Student: How does a nanobody grip a helical surface where a few leucines and an alanine lie among glutamates and lysines? That is the problem posed by this site on a DUF4907 domain-containing protein from Siphonobacter.

The target is: MFRKRWVWFLFIIGLVAVSFYFWKSRSSSYEVSVFKTDIGWGYQISNQGKPYIRQPMIPGIDGEKGFKDAEQAEAAGKLVLHKIENQEFPPSLTVEELKELGVEIP

The starting nanobody is: QLQLVESGGGLVQAGGSMRLSCAASGSTGPSISGWHRQAPGKQRELVAAIYDDYLNYDDSVKGRFTISRDNTKNTVYLQMNSLKVEDTAVYYCARRVYSSRGATLYWGQGTQVTVSS

Backbone model:
Amino acid sequence: MFRKRWVWFLFIIGLVAVSFYFWKSRSSSYEVSVFKTDIGWGYQISNQGKPYIRQPMIPGIDGEKGFKDAEQAEAAGKLVLHKIENQEFPPSLTVEELKELGVEIP
Amino acid sequence: QLQLVESGGGLVQAGGSMRLSCAASGSTGPSISGWHRQAPGKQRELVAAIYDDYLNYDDSVKGRFTISRDNTKNTVYLQMNSLKVEDTAVYYCARRVYSSRGATLYWGQGTQVTVSS
Repeated sequence: MFRKRWVWFLFIIGLVAVSFYFWKSRSSSYEVSVFKTDIGWGYQISNQGKPYIRQPMIPGIDGEKGFKDAEQAEAAGKLVLHKIENQEFPPSLTVEELKELGVEIP
Repeated sequence: QLQLVESGGGLVQAGGSMRLSCAASGSTGPSISGWHRQAPGKQRELVAAIYDDYLNYDDSVKGRFTISRDNTKNTVYLQMNSLKVEDTAVYYCARRVYSSRGATLYWGQGTQVTVSS
């Protein structure tokens, strides 16, 4: 009788732990990734594994040119992500922001 | 509302070093911090910027200047080494702060840096 009560407690604890894990894993999570193209580097923002934004080149400048390296592309993607998380709409980068990240503006 | 106060400028001989500080008062969120300079008769130009762990430097100062941040003091620094007469300018700190209302660019008042030969 005492052992059956312990079994039920362990079962309930297990259900709570599993439920908490699923609740935590269902939280929205944006992720930034970078990728290389023929013209340089780009960034992608995914939400729960699904592509949300894919930017293969530097936006808002003359010509088709990617970011110079993975770090610059990642910085740009993280800045866009911060704008999304702060509900800044649209989450686009300005020429001034691109200059601050080290993008050469012709 | 954010206020930026620069300090640390002054007169220094060529080859010398100087550290500028930019203390912020007020709340901060995600931001890009930077230093700009304006020499007499020239346009204000970006010298260095820091965003998260990403650093950017103008080519003219690479290897000589270092931007850094102390989040506990809400302060951004510019360590300037191997100073040249060409570095003479008014140095301004800037911070672009992001919020749900968009980005707001704040400027300090500027501090004079004079490099004598």

Tutor: It has to cover the nonpolar groups while leaving the charges with water or a partner. The structures and binding outcomes discussed here are all computed, not measured. Numbering runs sequentially along each chain, with no antibody scheme, and mutations are always in the binder.

Student: What does R96Y+S100N do? In CDR3, R96 forms salt bridges with target E96 and E100 and rests against E97, while S100 shares a backbone hydrogen bond with target N86.

Tutor: This variant is expected to be a much weaker binder, so the start remains the running best. It cannot be placed reliably on the target. Losing a positive charge among glutamates is a plausible cause, though the two mutations are not separated.

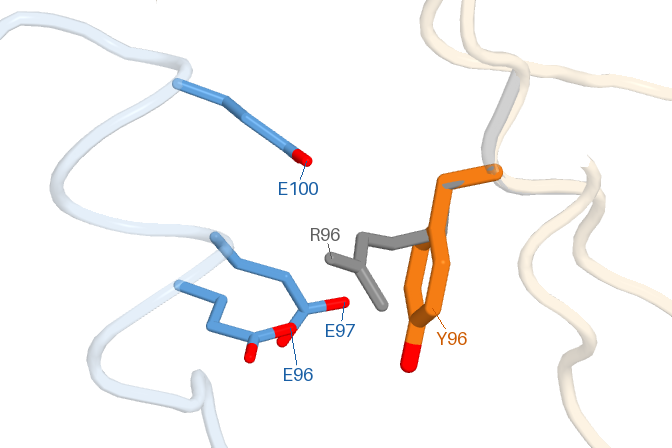
R96Y, overlaid on the earlier pose, with the old side chain in gray, the new in orange, and target E96, E97 and E100 in blue. Dashes in these pictures mark polar contacts in a single prediction; the text counts only contacts that most of the models share.

Student: And A103S? That CDR3 alanine only grazes target E88.

Tutor: It is predicted to be harmless, but brings no gain and is not kept. The serine finds no lasting partner. Elsewhere, binder I32 loses contact with target L79, and binder D59 nears the like-charged target E104.

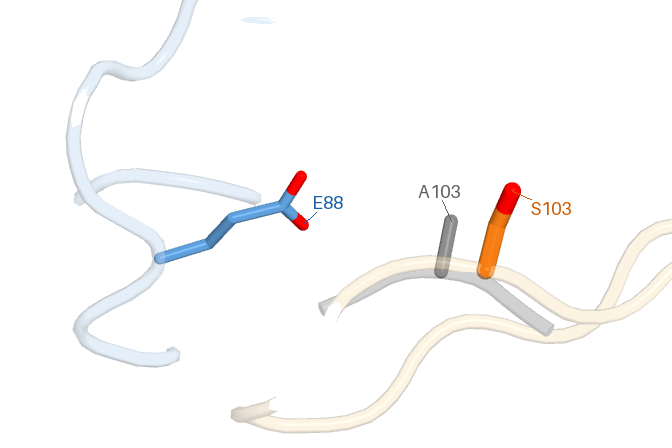
A103S beside target E88.

Student: In CDR2, Y54 lies across target E71, E74, A75 and K78, hydrogen bonding to E74 and K78. What about Y54R?

Tutor: That is predicted to be harmful. Arginine makes a salt bridge with target E71, touches A75 and L101, and bonds to the L101 backbone, but binder Y51 loses its backbone hydrogen bonds to the helix. The charge pair probably cannot replace a ring's broad coverage.

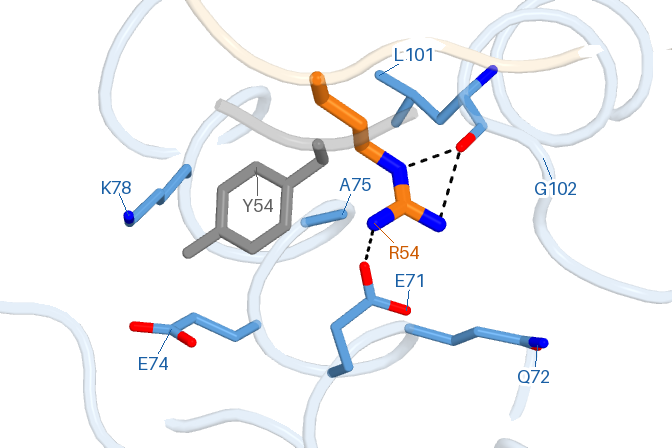
Y54R among target E71, E74, A75, K78 and L101.

Student: L105 in CDR3 has no consistent contact with the target. How does L105K fare?

Tutor: Predicted binding is about the same, so leucine stays. The lysine forms salt bridges with target E96 and E100, but binder R96 already engages both, and the extra pairing may only repay the cost of shedding water.

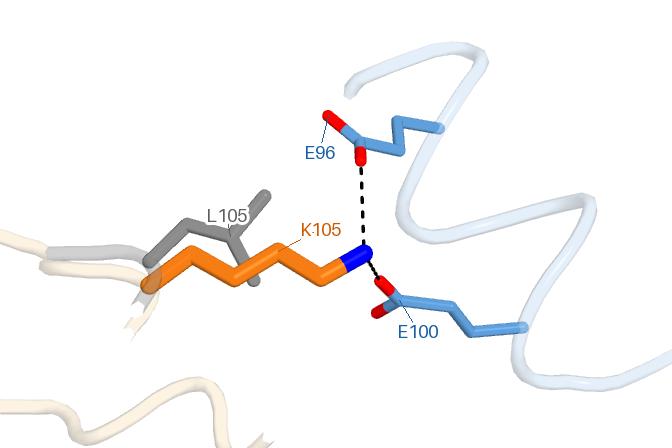
L105K with target E96 and E100.

Student: What about A49V, where the CDR2 alanine sits against target E100?

Tutor: It is predicted to be harmless, without earning a place. Valine touches the same glutamate, while binder Y51 loses target L101 and binder N56 loses target G102. Extra bulk seems to offer nothing here.

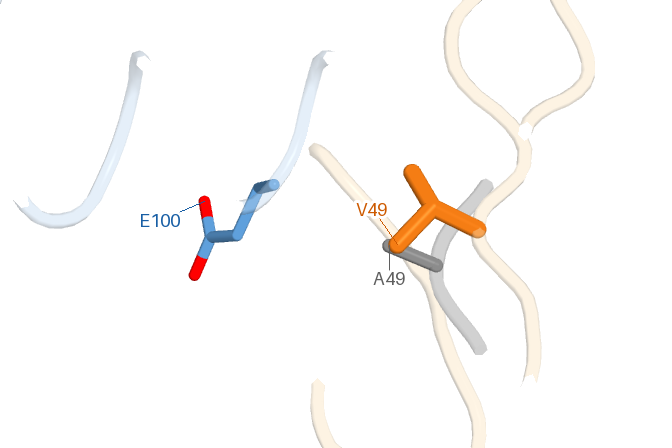
A49V next to target E100.

Student: Take P30L+Y98V. P30 in CDR1 touches target H82, and Y98 in CDR3 contacts target L79, K83 and E97, with a hydrogen bond to E97.

Tutor: The variant is expected to be a stronger binder and becomes the running best. L30 keeps the contact with target H82 and adds a backbone hydrogen bond to it, while V98 settles against target H82 and K83. The compact valine may fit the helix better, but this pair alone cannot assign the credit.

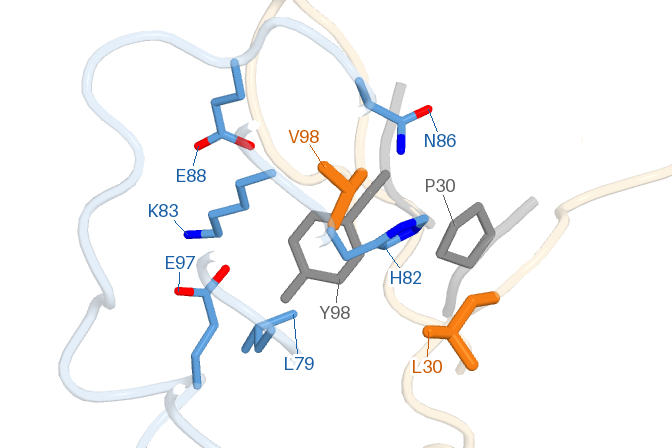
P30L+Y98V with target L79, H82, K83 and E97.

Student: On that background, what does I32H+N56L+S100Q do? I32 in CDR1 touches target L79 and E100. N56 in CDR2 bonds to the backbone of target K99 and E100 and contacts L101 and G102. Binder S100 meets target N86 and Q87.

Tutor: Together they are predicted to be very harmful, and no dependable bound arrangement emerges. Leucine cannot make asparagine's side-chain hydrogen bonds, and histidine brings polarity to a nonpolar contact, but any of the three could be responsible.

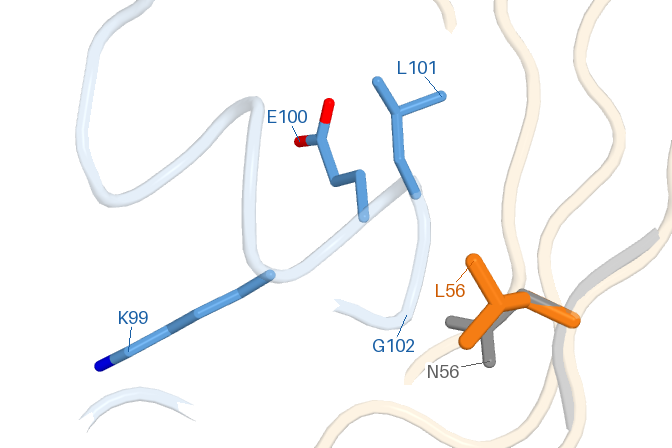
N56L, overlaid on the earlier pose, with target K99, E100, L101 and G102.

Student: Y51 in CDR2 lies against target K78, L79 and L101 and bonds to the backbone of the first two. What happens with Y51L?

Tutor: It is predicted to be harmless, and the running best stands. Leucine contacts target A75 and L79, while binder D52 trades its salt bridge with target K78 for a hydrogen bond to H82. Binder L30 and N56 each lose a hydrogen bond. Nonpolar packing at position 51 may matter more than the hydroxyl.

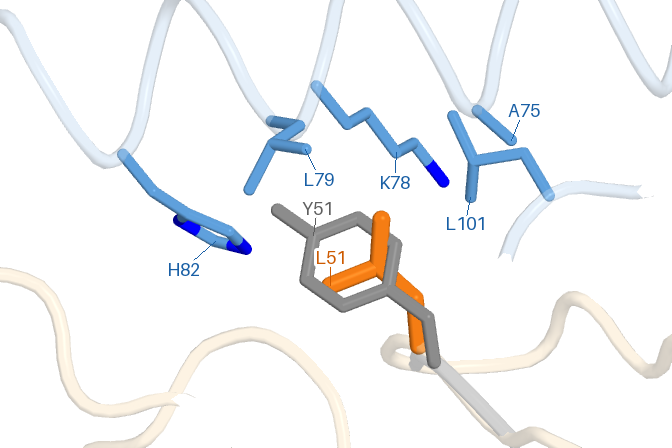
Y51L among target A75, K78, L79, H82 and L101.

Student: And R96L alone? The arginine now lies along target E97 and E100, with a salt bridge to E100.

Tutor: A much weaker binder is expected. Leucine still touches target E96, E97 and E100, but the salt bridge is gone and several other contacts shift. This suggests that filling the space is not enough, and that the acidic patch needs arginine's charged end.

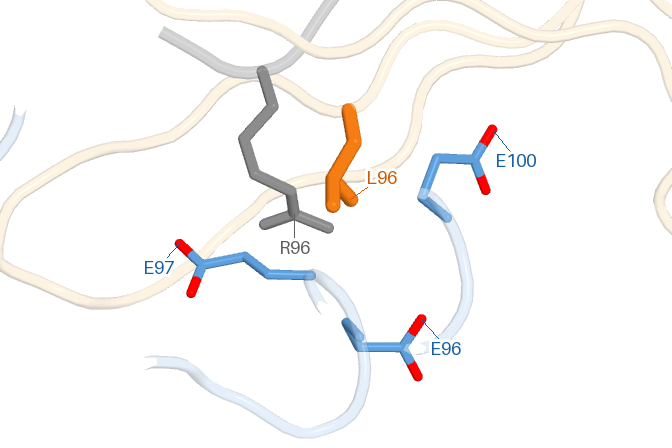
R96L facing target E96, E97 and E100.

Student: How about Y51F+Y54F+A103S? Y51 has its contacts with target K78, L79 and L101, Y54 rests on target E71 and A75, and A103 brushes target E88 and E97.

Tutor: The combination is predicted to be helpful, and all three are carried forward. F51 gives up the hydrogen bonds but adds contact with target H82, F54 keeps its partners, and S103 makes a backbone hydrogen bond with target E88 and another bond with E97. Plain rings may be cheaper to bury, or the serine, neutral earlier, may help in this setting.

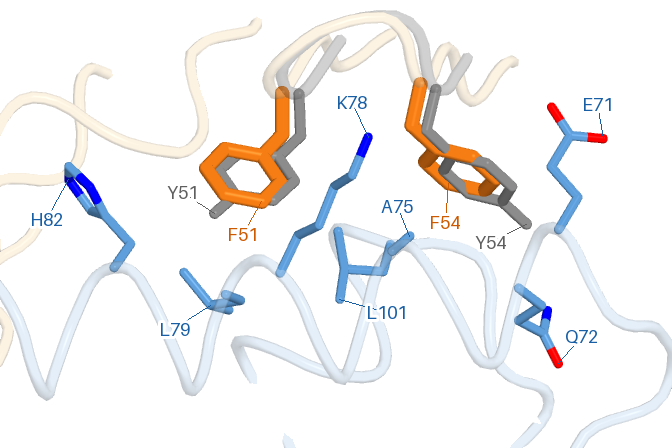
Y51F+Y54F against target E71, A75, K78, L79, H82 and L101.

Student: In CDR2, D52 has a salt bridge with target K78, while binder S100 bonds to target N86 and touches Q87. What does D52E+S100L do?

Tutor: Expected binding hardly changes, and neither is kept. E52 touches target K78 without the salt bridge, and L100 preserves both contacts. Its hydrogen bond runs between backbones, which probably explains the tolerance for a new side chain.

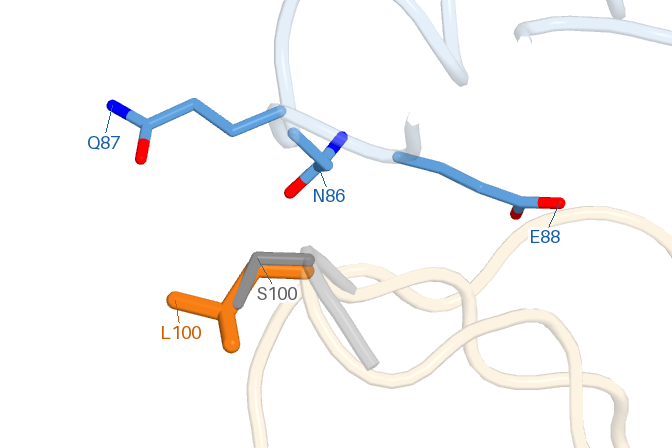
S100L beside target N86, Q87 and E88.

Student: What about L30P, restoring the proline? L30 currently makes a backbone hydrogen bond to target H82.

Tutor: This is expected to be a stronger binder, and it becomes the running best. Proline nestles against target H82 and N86, binder D52 gains a hydrogen bond to that histidine, and binder F51 reaches target A75. The rigid proline may steady CDR1. It also suggests that Y98V drove the earlier gain, though the background has changed.

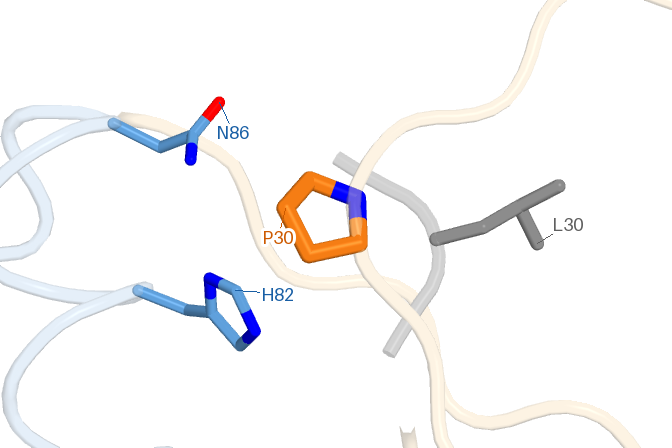
L30P with target H82 and N86.

Student: With P30 against target H82 and N86, how does P30Y compare?

Tutor: It is predicted to be harmful. Tyrosine only skims target H82, and although binder G29 and S31 pick up contacts there, binder F51 loses target A75 and H82. The large ring seems to rearrange the loop at its neighbours' expense.

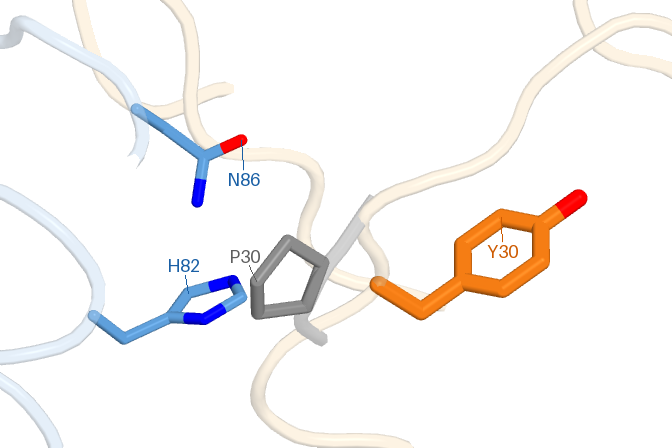
P30Y near target H82 and N86.

Student: And F51V+R96F? F51 touches target A75, K78, L79, H82 and L101, and R96 pairs with target E100.

Tutor: That variant is expected to be a far weaker binder, with no trustworthy placement. Losing the charge fits the R96L result, and valine may also be too short to cover the patch.

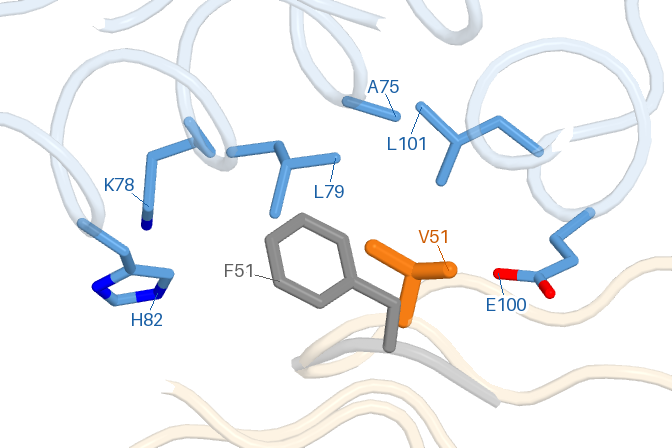
F51V, overlaid on the earlier pose, with target A75, K78, L79, H82 and L101.

Student: Consider F54L+R96K+S99N. F54 covers target E71, E74, A75 and K78, R96 has its salt bridge, and S99 in CDR3 lightly touches target N86 and E88.

Tutor: The set is predicted to be very harmful, and its modelled position is too uncertain to read contacts from. Keeping a positive charge at position 96 does not protect this variant. Lysine may lack arginine's reach and geometry, or the other mutations may do the damage.

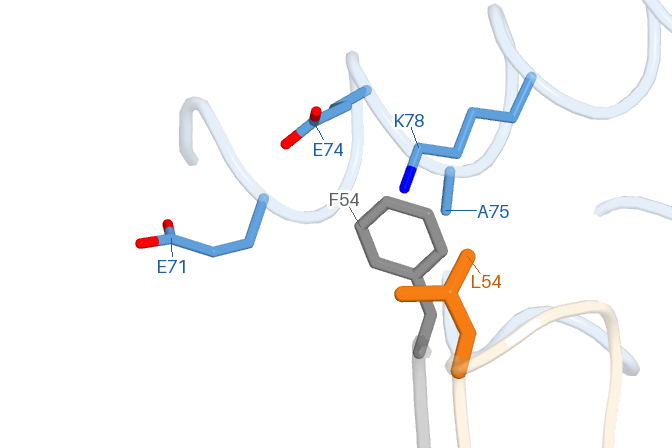
F54L with target E71, E74, A75 and K78.

Student: What of P30Y+F51Y? The proline sits on target H82 and N86, and the phenylalanine on the patch around target L79.

Tutor: A weaker binder is expected. Y30 touches target H82 and Y51 regains its bonds to the helix backbone, but binder D52 lets go of that histidine and binder S103 loses a bond to target E88. P30Y alone is also unfavorable, so it could account for the decline.

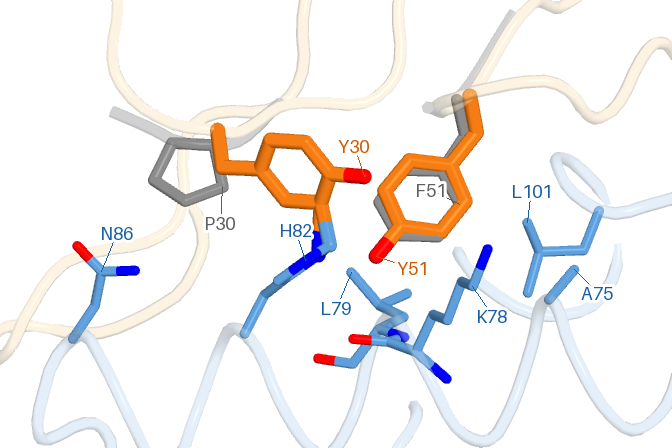
P30Y+F51Y with target K78, L79, H82 and N86.

Student: And F51Y+R96A, changing that same ring along with the arginine that meets target E97 and E100?

Tutor: This pair is predicted to be severely harmful, leaving no convincing bound structure. Alanine offers neither charge nor reach, so the missing arginine is the likelier cause.

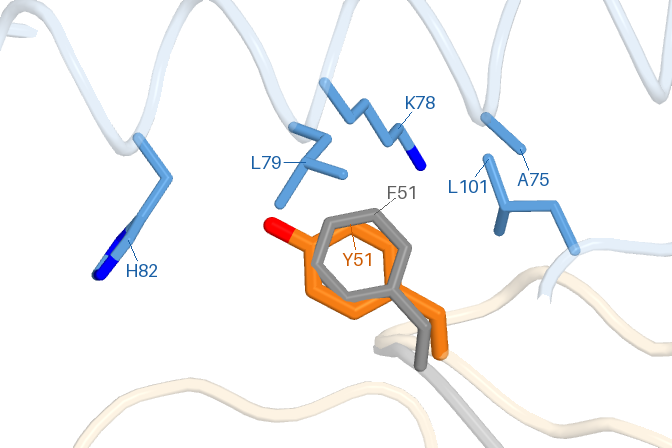
F51Y among target A75, K78, L79, H82 and L101.

Student: How does F54Y+V98Y+G102N fare? F54 lies on target E71, E74, A75 and K78, V98 touches target K83 and N86, and binder G102 in CDR3 just reaches target E88.

Tutor: It is expected to be a much weaker binder. Y54 shifts toward target Q72 and L101, Y98 bonds to target E97 again, and N102 still makes little contact. Binder P30 and S100 lose their contacts with target N86. The bulkier Y98 may displace CDR3, although its effect is not isolated.

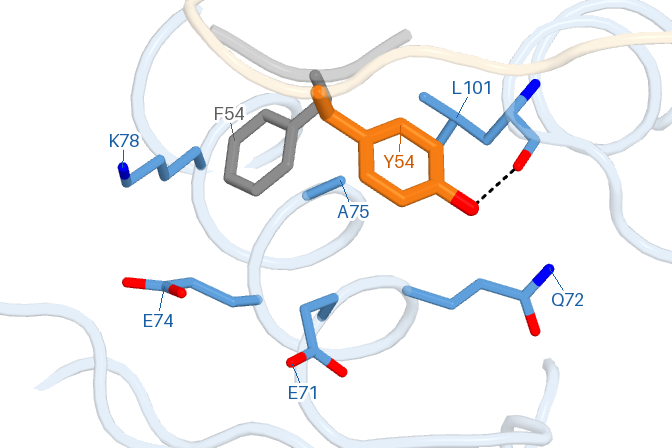
F54Y with target E71, Q72, A75 and L101.

Student: Which design comes out best overall?

Tutor: The one carrying Y51F+Y54F+Y98V+A103S, with proline back at position 30. It is expected to be a much stronger binder than the start, and its interface is modelled with confidence.

Its sequence is: QLQLVESGGGLVQAGGSMRLSCAASGSTGPSISGWHRQAPGKQRELVAAIFDDFLNYDDSVKGRFTISRDNTKNTVYLQMNSLKVEDTAVYYCARRVVSSRGSTLYWGQGTQVTVSS

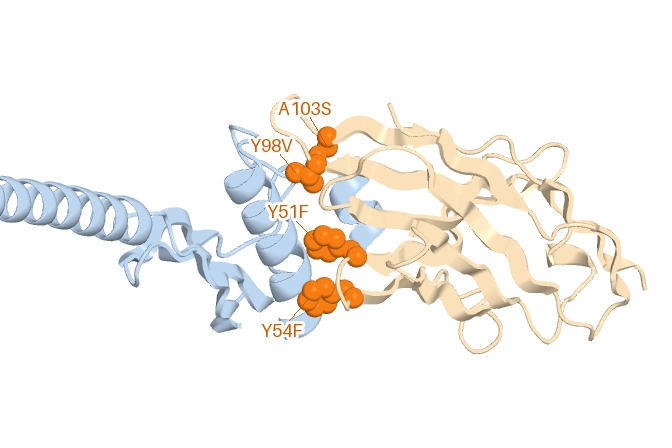
The whole final complex, with the target in pale blue, the binder in pale orange, and side chains that differ from the start as orange spheres.

Student: So what does this target want from a binder?

Tutor: The predictions most clearly favor arginine at binder position 96, paired with target E100. Every variant lacking it fares far worse, though only R96L tests that alone. They favor nonpolar packing at 51 and an aromatic ring at 54, along the target helix from E71 to H82, with phenylalanine at both in the best design. Proline at 30 suits target H82 and N86, and a compact valine probably suits 98.

Around that core, binder I32 covers target L79, while binder D52, N56, S100 and S103 supply hydrogen bonds whose individual worth is less certain. The predictions argue against tyrosine at 30, arginine at 54 and probably a large ring at 98. They also give little reason to add a salt bridge or hydrogen bond for its own sake, especially where it disturbs neighbouring contacts.